Side-chain choices for a nanobody against an enterobacterial SH3 protein

The chemical problem at this site was to cover a surface rich in tryptophan and tyrosine while accommodating the charged groups among those rings, which are costly to bury without a partner. The target was the ligand-binding protein SH3 from Enterobacteriaceae, and the binder was a nanobody.

Target sequence: MKAVSYPLQTTVKVIRDYRSAYPDPLTIREGERAQISHCDLQWRGWIWVTLESGKAGWAPQQLFTPVSAHQGVCQQPYCAHELTVQTGEQLTVHQSLNGWYLAEKADGDLGWVPQEHVAPV

Starting nanobody: DVQLVESGGGLVQPGGSLRLSCAASGFTIRRSFMSWFRQAPGKEREFIGAIAPGGDTTYYADSEKGRFTISRDNSKNTLYLQMNSLRPEDTAVYYCAAGARPSFSNDDFYKYWGQGTLVTVSS

The two are predicted to dock like this:
């Protein structure tokens, strides 16, 4: 949605392998409420959120509007799925946020990959 | 100053159990994403598992399913790794780490590390 700028369909090449940590990634619907945990030692732009279901994960801070001290409402759909990629693989970038790309593999798998693991072709 | 100090490593026989500790200072582990990694000789550092801030939600590498348990004692500001059914392949230096986000299995994304504690699994 709008928090994202799409210089869409830019091709990048993986320059260092990345393996996903998330076997069961967080999915958040637009309008969904979540508990926001402010972490000591937190990296810029990423917050730890917990849904009413108990499901939790990292999410971009920009996607949430506060409703109380420790709760926010997600302003757009979000999925925390990360790509597992190997050096030399080509990806199509759809979104750039907080040091990560939302990108698509040749097989259609869509997910997040760290920007430092890829380079323009 | 942020410090992480691992302890509890040692020599253990195959099939044995060992509990590692990671004493933290300079921050509160309850509000931090904490993890364990290990590094065997000649290998890259490998993610073991993590514990989320605020609760007791834990995540484990697929290879460690069912053998290892992460916990913490917030009153002692200490993270634990309980290792059961140990095998010679578990021989490694074990590290705790803090400061992760958005990928907790990638060691590049942890800001603070302990110096490690050696675990040797041998007859």
């Amino acid at each position: 949605m709008k928090a994202v700028s799409y210089p869409l369909q830019t091709t990048v090449k993986v320059i260092r392998d990345y393996r996903s940590a998330y076997p069961d990634p967080l999915t958040i619907r637009e309008g969904e409420r979540a508990q926001i945990s402010h972490c000591d030692l937190q990296w810029r732009g990423w917050i730890w959120v917990t849904l009413e279901s108990g499901k939790a994960g990292w999410a971009p801070q920009q996607l949430f509007t506060p409703v109380s001290a420790h709760q926010g409402v997600c302003q757009q759909p979000y999925c925390a799925h990360e790509l597992t990629v190997q050096t030399g693989e080509q990806l199509t970038v759809h979104q750039s946020l907080n040091g990560w790309y939302l990108a698509e593999k040749a097989d259609g798998d869509l997910g997040w990959v760290p920007q430092e693991h890829v380079a323009p072709v | 100053d942020v410090q992480l100090v691992e302890s509890g490593g040692g020599l253990v026989q195959p099939g044995g159990s060992l509990r590692l500790s990671c004493a933290a200072s300079g921050f509160t582990i309850r509000r931090s994403f904490m993890s364990w990694f290990r590094q065997a000789p000649g290998k890259e550092r490998e993610f073991i598992g993590a514990i989320a801030p605020g609760g007791d939600t834990t995540y484990y590498a697929d290879s460690e399913k069912g053998r290892f348990t992460i916990s913490r004692d917030n009153s002692k500001n200490t993270l634990y790794l309980q290792m059961n059914s140990l095998r010679p392949e578990d021989t490694a230096v074990y590290y705790c780490a803090a400061g992760a986000r958005p990928s907790f299995s990638n060691d590049d994304f942890y800001k603070y590390w302990g110096q490690g504690t050696l675990v040797t699994v041998s007859s």

Nothing was measured in a lab, so every structure and outcome here was a computed prediction. Numbering is sequential along each chain and follows no antibody scheme. Replaced residues belong to the binder, and their contact partners to the target. Each candidate was built on and compared with the template, meaning the best design so far.

1. Threonine went in place of Ser32, a CDR1 residue that grazed Asp40. In this variant, the predicted hold on the target was essentially unchanged, and the template stayed. Threonine rested against Leu41, apparently too small an addition to matter.

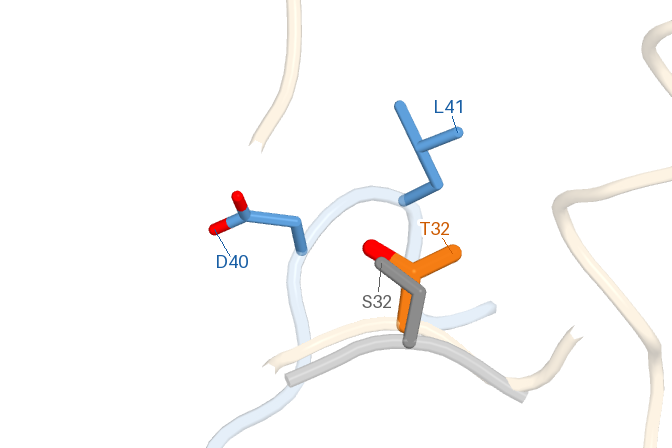
Threonine in place of Ser32 near Asp40 and Leu41, with the old side chain gray, the new one orange and target residues blue. The close-ups each come from a single predicted structure, whose polar contacts are dashed; only those that persist from model to model count as bonds in the text.

2. Phenylalanine went in place of Gly54 in CDR2, which had no steady contact. With it included, the binder was predicted to outbind the template and became the new one. The ring lay against Ser37, Cys39 and Trp48, probably covering surface that glycine had left open, although binder Tyr59 eased off Trp48.

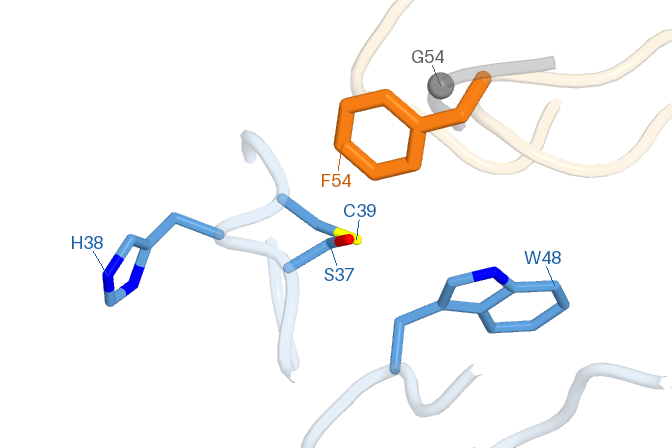
Phenylalanine in place of Gly54, with target Ser37, His38, Cys39 and Trp48.

3. In CDR3, leucines went in place of Arg101, which touched Trp43 and paired with Glu116, and Phe109, which touched Tyr18 and Pro114. The pair appeared binding-neutral in the model and was not kept. Leu101 retained Trp43 and made a backbone hydrogen bond to Trp58, while Leu109 added Trp100, perhaps offsetting the lost salt bridge.

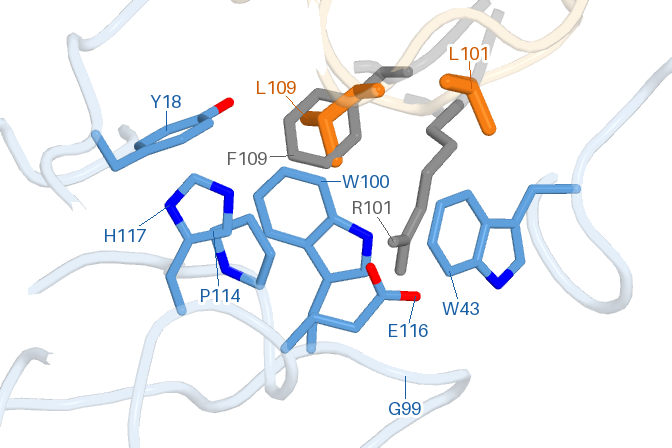
Leucines in place of Arg101 and Phe109, with target Tyr18, Trp43, Trp100, Pro114 and Glu116.

4. Tyrosine went in place of Phe109, beside Tyr18 and Pro114, and phenylalanine in place of Tyr112, beside Leu41. The computed hold was about the same, so the template stood. Both rings kept their partners, and a new hydrogen bond from Tyr109 to His117 brought no evident net benefit.

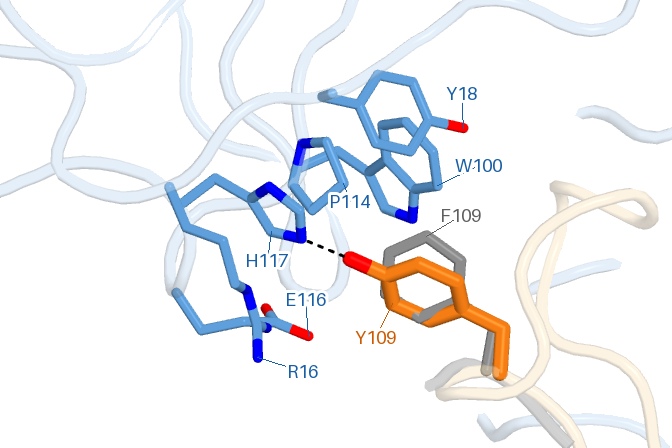
Tyrosine in place of Phe109, with target Tyr18, Pro114 and His117.

5. Leucine went in place of Pro102, a CDR3 residue nestled among Trp46, Trp58 and Trp100, its backbone hydrogen-bonded to Tyr22. This binder was expected to underperform the template and was dropped. Leucine kept those contacts and also reached the target's Glu82 and Trp112, so the cost may have lain in losing proline's compact, rigid shape.

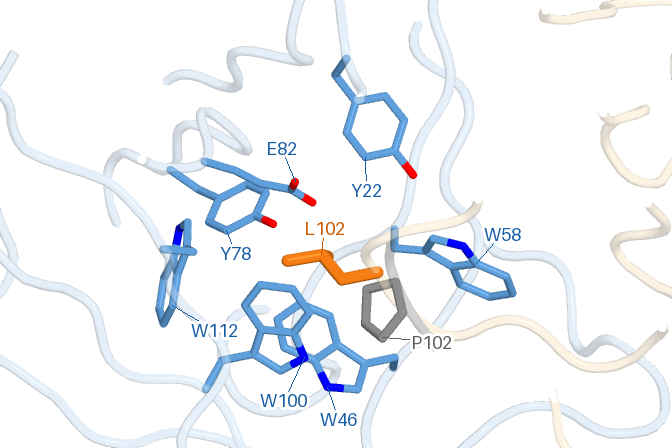
Leucine in place of Pro102, with target Trp46, Trp58, Glu82, Trp100 and Trp112.

6. Arginine went in place of Ser103, which hydrogen-bonded to Tyr18 and Glu82 and touched Trp100, and leucine in place of Asn106, which brushed Tyr18 and His117. Together these CDR3 replacements appeared to disfavor predicted binding strongly and were discarded. The binder could not be placed reliably. Arginine may have been too bulky, but neither change was tested alone.

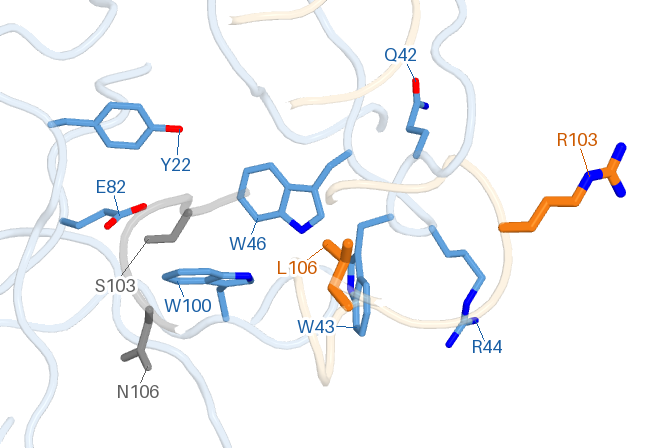
Arginine in place of Ser103 and leucine in place of Asn106, overlaid on the template's pose near target Tyr22, Glu82 and Trp100.

7. Asparagine went in place of Ser32, at the edge of Asp40, and glycine in place of Phe54, which covered Ser37, Cys39 and Trp48. The modelled hold was weaker, and the template stayed. Asn32 hydrogen-bonded to the backbone of Asp40 and Leu41, but binder Arg31 lost its backbone bond to Asp40. Given candidate 2, the missing ring probably contributed.

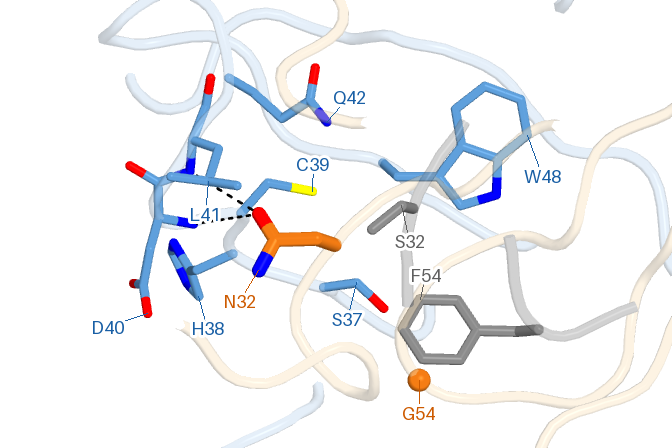
Asparagine in place of Ser32 and glycine in place of Phe54, with target Ser37, Cys39, Asp40, Leu41 and Trp48.

8. Tyrosine went in place of CDR1's Arg31, which held Asp40 by a salt bridge and a backbone hydrogen bond, and valine in place of CDR2's Tyr59, which skimmed Trp48. With both included, the binder was predicted to fall far below the template and was set aside. No dependable bound arrangement emerged, leaving the lost charge pair a plausible but unproven cause.

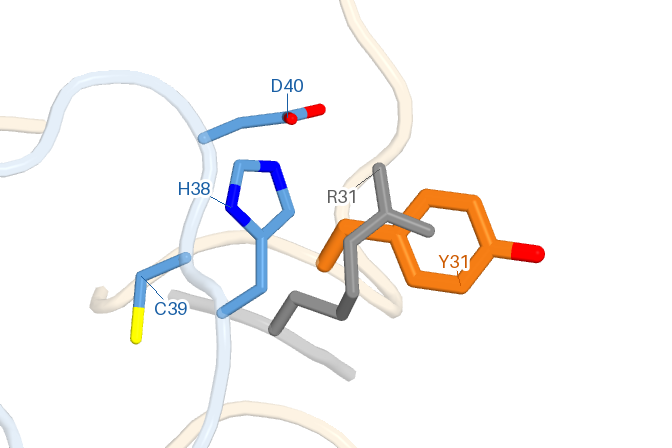
Tyrosine in place of Arg31, with target His38, Cys39 and Asp40.

9. Valine went in place of Pro102, amid Trp46, Trp58 and Trp100. Taken on its own, it appeared to disfavor binding in the model and was not retained. Valine touched the same rings and added a backbone hydrogen bond to Trp58. As with leucine, this suggested that proline's shaping of the loop mattered beyond its hydrophobicity.

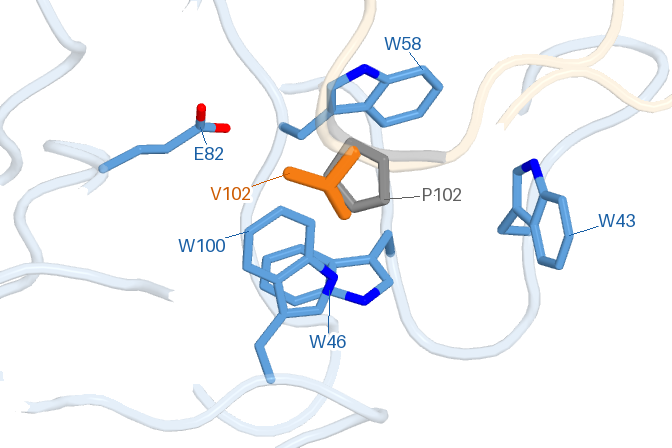
Valine in place of Pro102, with target Trp46, Trp58 and Trp100.

10. In CDR3, tryptophan went in place of Phe104, which lay on Ala21 and Tyr22, and glutamate in place of Asp108, which paired with Arg16. The predicted hold was far stronger, and this became the template. Trp104 spanned Tyr22, Trp48 and Trp58, while Glu108 kept the salt bridge and hydrogen-bonded to His117, despite approaching the like-charged Glu116. Longer reach may have helped at either position.

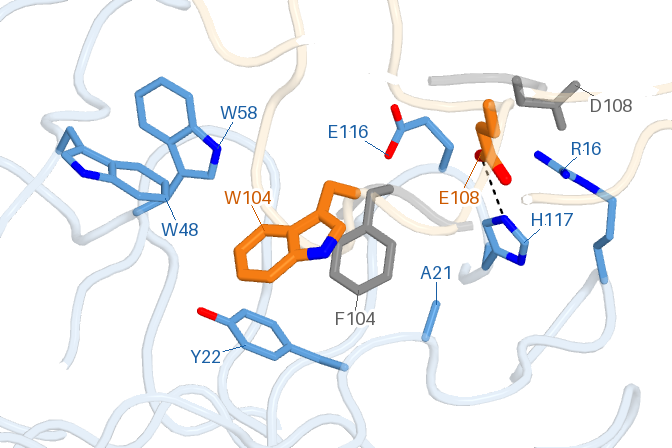
Tryptophan in place of Phe104 and glutamate in place of Asp108, with target Arg16, Tyr22, Trp48, Trp58 and His117.

11. Isoleucine went in place of Ala52, which met Trp48 from CDR2. With this replacement, the binder was expected to trail the template, which stayed. Isoleucine found no further partner, and the contacts did not explain the decline.

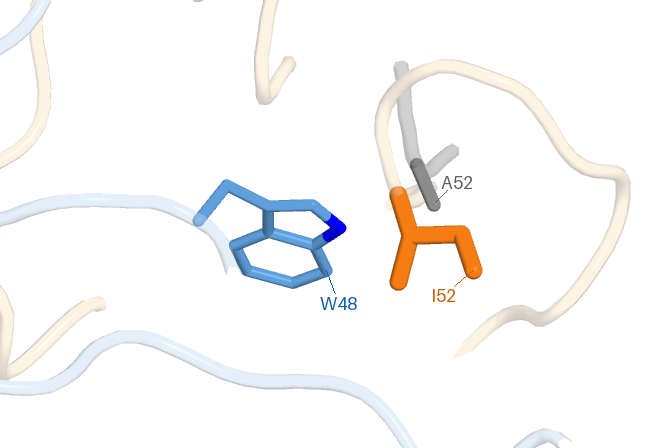
Isoleucine in place of Ala52, with target Trp48.

12. Tryptophan went in place of Pro53, which sat on Cys39 and Trp48, and asparagine in place of Phe54, then against Ser37. Together they appeared to disfavor computed binding heavily and were dropped. Trp53 additionally reached Ser37 and Trp58, but Asn54 made only glancing contact and binder Phe33 lost Trp58. A distorted CDR2 or the missing phenyl ring could have been responsible.

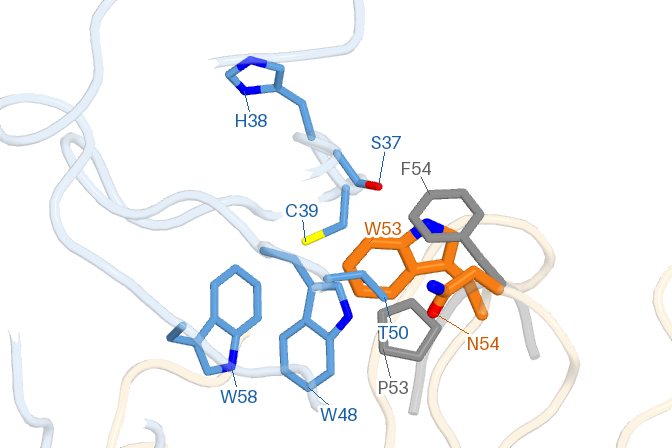
Tryptophan in place of Pro53 and asparagine in place of Phe54, with target Ser37, Cys39, Trp48 and Trp58.

13. Isoleucine went in place of Ala52, beside Trp48, and glycine in place of Ser103, which contacted Tyr18, Glu82 and Trp100. The predicted hold was stronger, and both entered the template. Ile52 still touched Trp48, Gly103 bonded to Glu82 through its backbone, and binder Asn106 picked up a hydrogen bond to Tyr18. Since isoleucine alone had fared worse, glycine probably supplied the gain, perhaps by letting CDR3 settle differently.

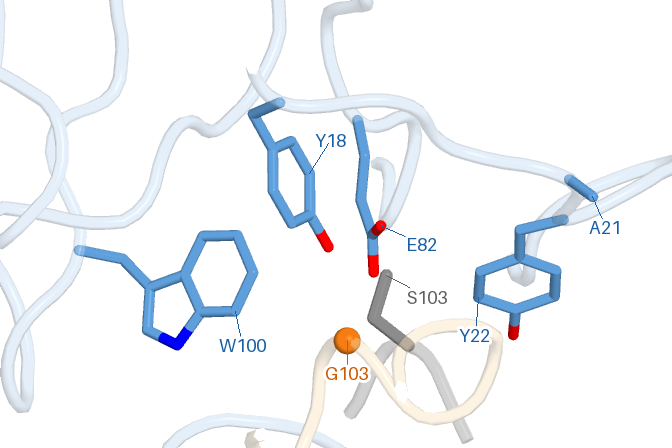
Glycine in place of Ser103, with target Tyr18, Glu82 and Trp100.

14. Isoleucine went in place of Arg101 and tyrosine in place of Lys111. Both old residues leaned on Trp43, and the arginine also paired with Glu116. The binder was predicted to underperform the template badly and was discarded. Its position on the target was uncertain. Because candidate 3 had tolerated leucine at 101, the lost salt bridge alone seemed an insufficient explanation.

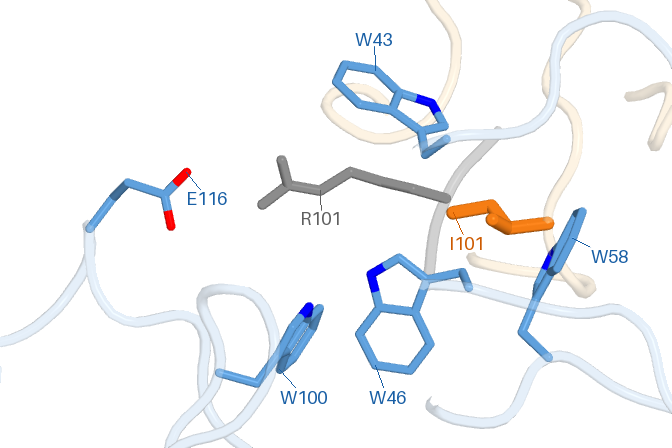
Isoleucine in place of Arg101, overlaid on the template's pose near target Trp43, Trp58 and Glu116.

15. Isoleucine went in place of Phe54, which by then rested on Ser37 and His38. On its own, it appeared to disfavor modelled binding, so phenylalanine stayed. Isoleucine only grazed Ser37, His38 and Cys39, suggesting that a branched chain covered this patch less well than a flat ring.

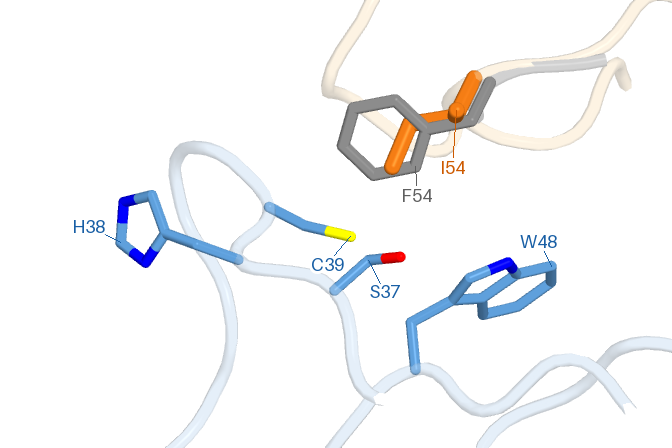
Isoleucine in place of Phe54, with target Ser37, His38 and Cys39.

16. Glycine went in place of Arg31, which gripped Asp40 and the His38 backbone, and isoleucine in place of Pro53, on Cys39 and Trp48. The computed hold was far weaker, and neither was kept. Gly31 retained only the backbone bond to Asp40, while Ile53 added Trp58. Losing arginine's polar contacts was a likely cost, though removing proline may also have hurt.

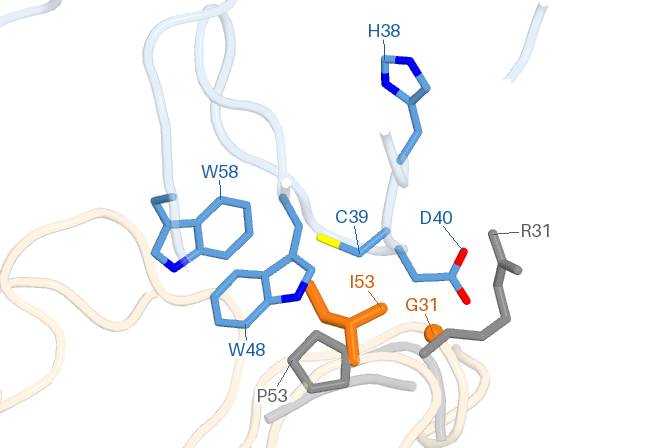
Glycine in place of Arg31 and isoleucine in place of Pro53, with target His38, Cys39, Asp40, Trp48 and Trp58.

17. Glycine went in place of Phe54, on Ser37 and His38, and asparagine in place of CDR3's Ser105, which hydrogen-bonded to the Ala21 backbone. With both present, the binder was expected to fall far short of the template, which stood. Gly54 had no lasting contact, Asn105 bonded to the Ser20 backbone instead, and binder Gly103 lost Glu82. Disturbance of CDR3 may have compounded the loss of the ring.

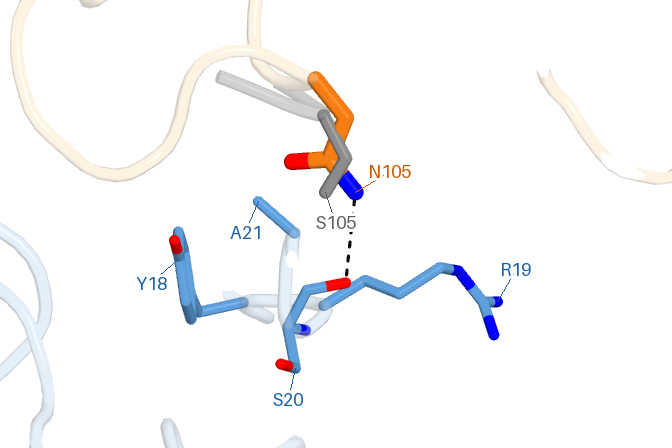
Asparagine in place of Ser105, with target Tyr18, Arg19, Ser20 and Ala21.

18. Glycine went in place of Phe33, which met Trp48 from CDR1. Taken alone, it appeared to disfavor predicted binding and was not adopted. The Trp48 contact vanished, as did CDR3's backbone bonds to Trp43 and its salt bridge to Glu116. Although contacts formed elsewhere, this suggested that the ring also braced the neighboring loop.

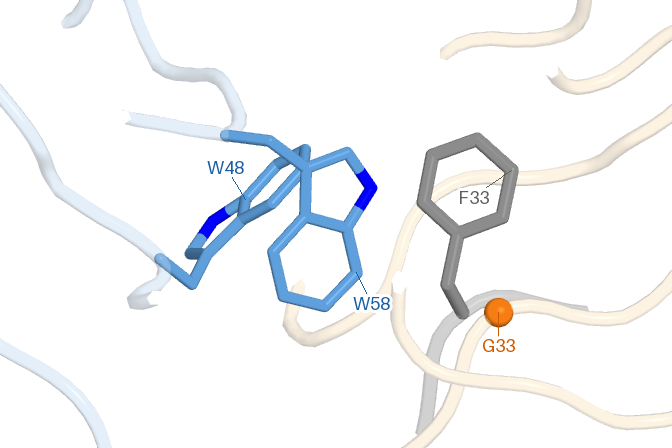
Glycine in place of Phe33, with target Trp48 and Trp58.

The best design overall was candidate 13, carrying Ile52, Phe54, Gly103, Trp104 and Glu108. It was predicted to bind far better than the start, with a confidently modelled interface.

Final nanobody: DVQLVESGGGLVQPGGSLRLSCAASGFTIRRSFMSWFRQAPGKEREFIGAIIPFGDTTYYADSEKGRFTISRDNSKNTLYLQMNSLRPEDTAVYYCAAGARPGWSNDEFYKYWGQGTLVTVSS

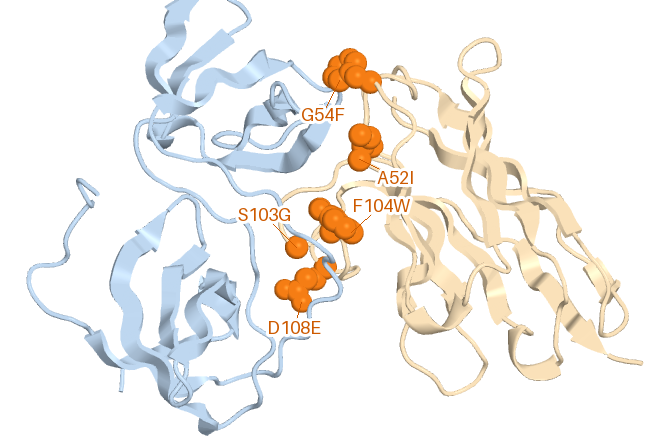
The final complex, with the target pale blue, the binder pale orange and side chains that differ from the start as orange spheres.

The predictions favored rings around the target's tryptophans and the adjoining strand: binder Phe33 and Pro53 on Trp48, Phe54 over Ser37 and His38, and Pro102 among Trp46, Trp58 and Trp100. In CDR3 they also favored glycine at 103, tested only alongside Ile52, and Trp104 with Glu108, tested only as a pair. The preferred design matched charges, with binder Arg31 facing Asp40 and binder Glu108 facing Arg16. Threonine at 32, leucines at 101 and 109, and aromatic swaps at 109 and 112 were tolerated.

The predictions argued against removing the rings at binder positions 33 or 54, putting branched chains at 102, or adding Ile52 alone. Paired replacements that removed Arg31 or Pro53, put arginine at 103, or combined Ile101 with Tyr111 fared especially poorly. Extra contacts often failed to improve modelled binding, particularly when they came at the expense of a loop proline.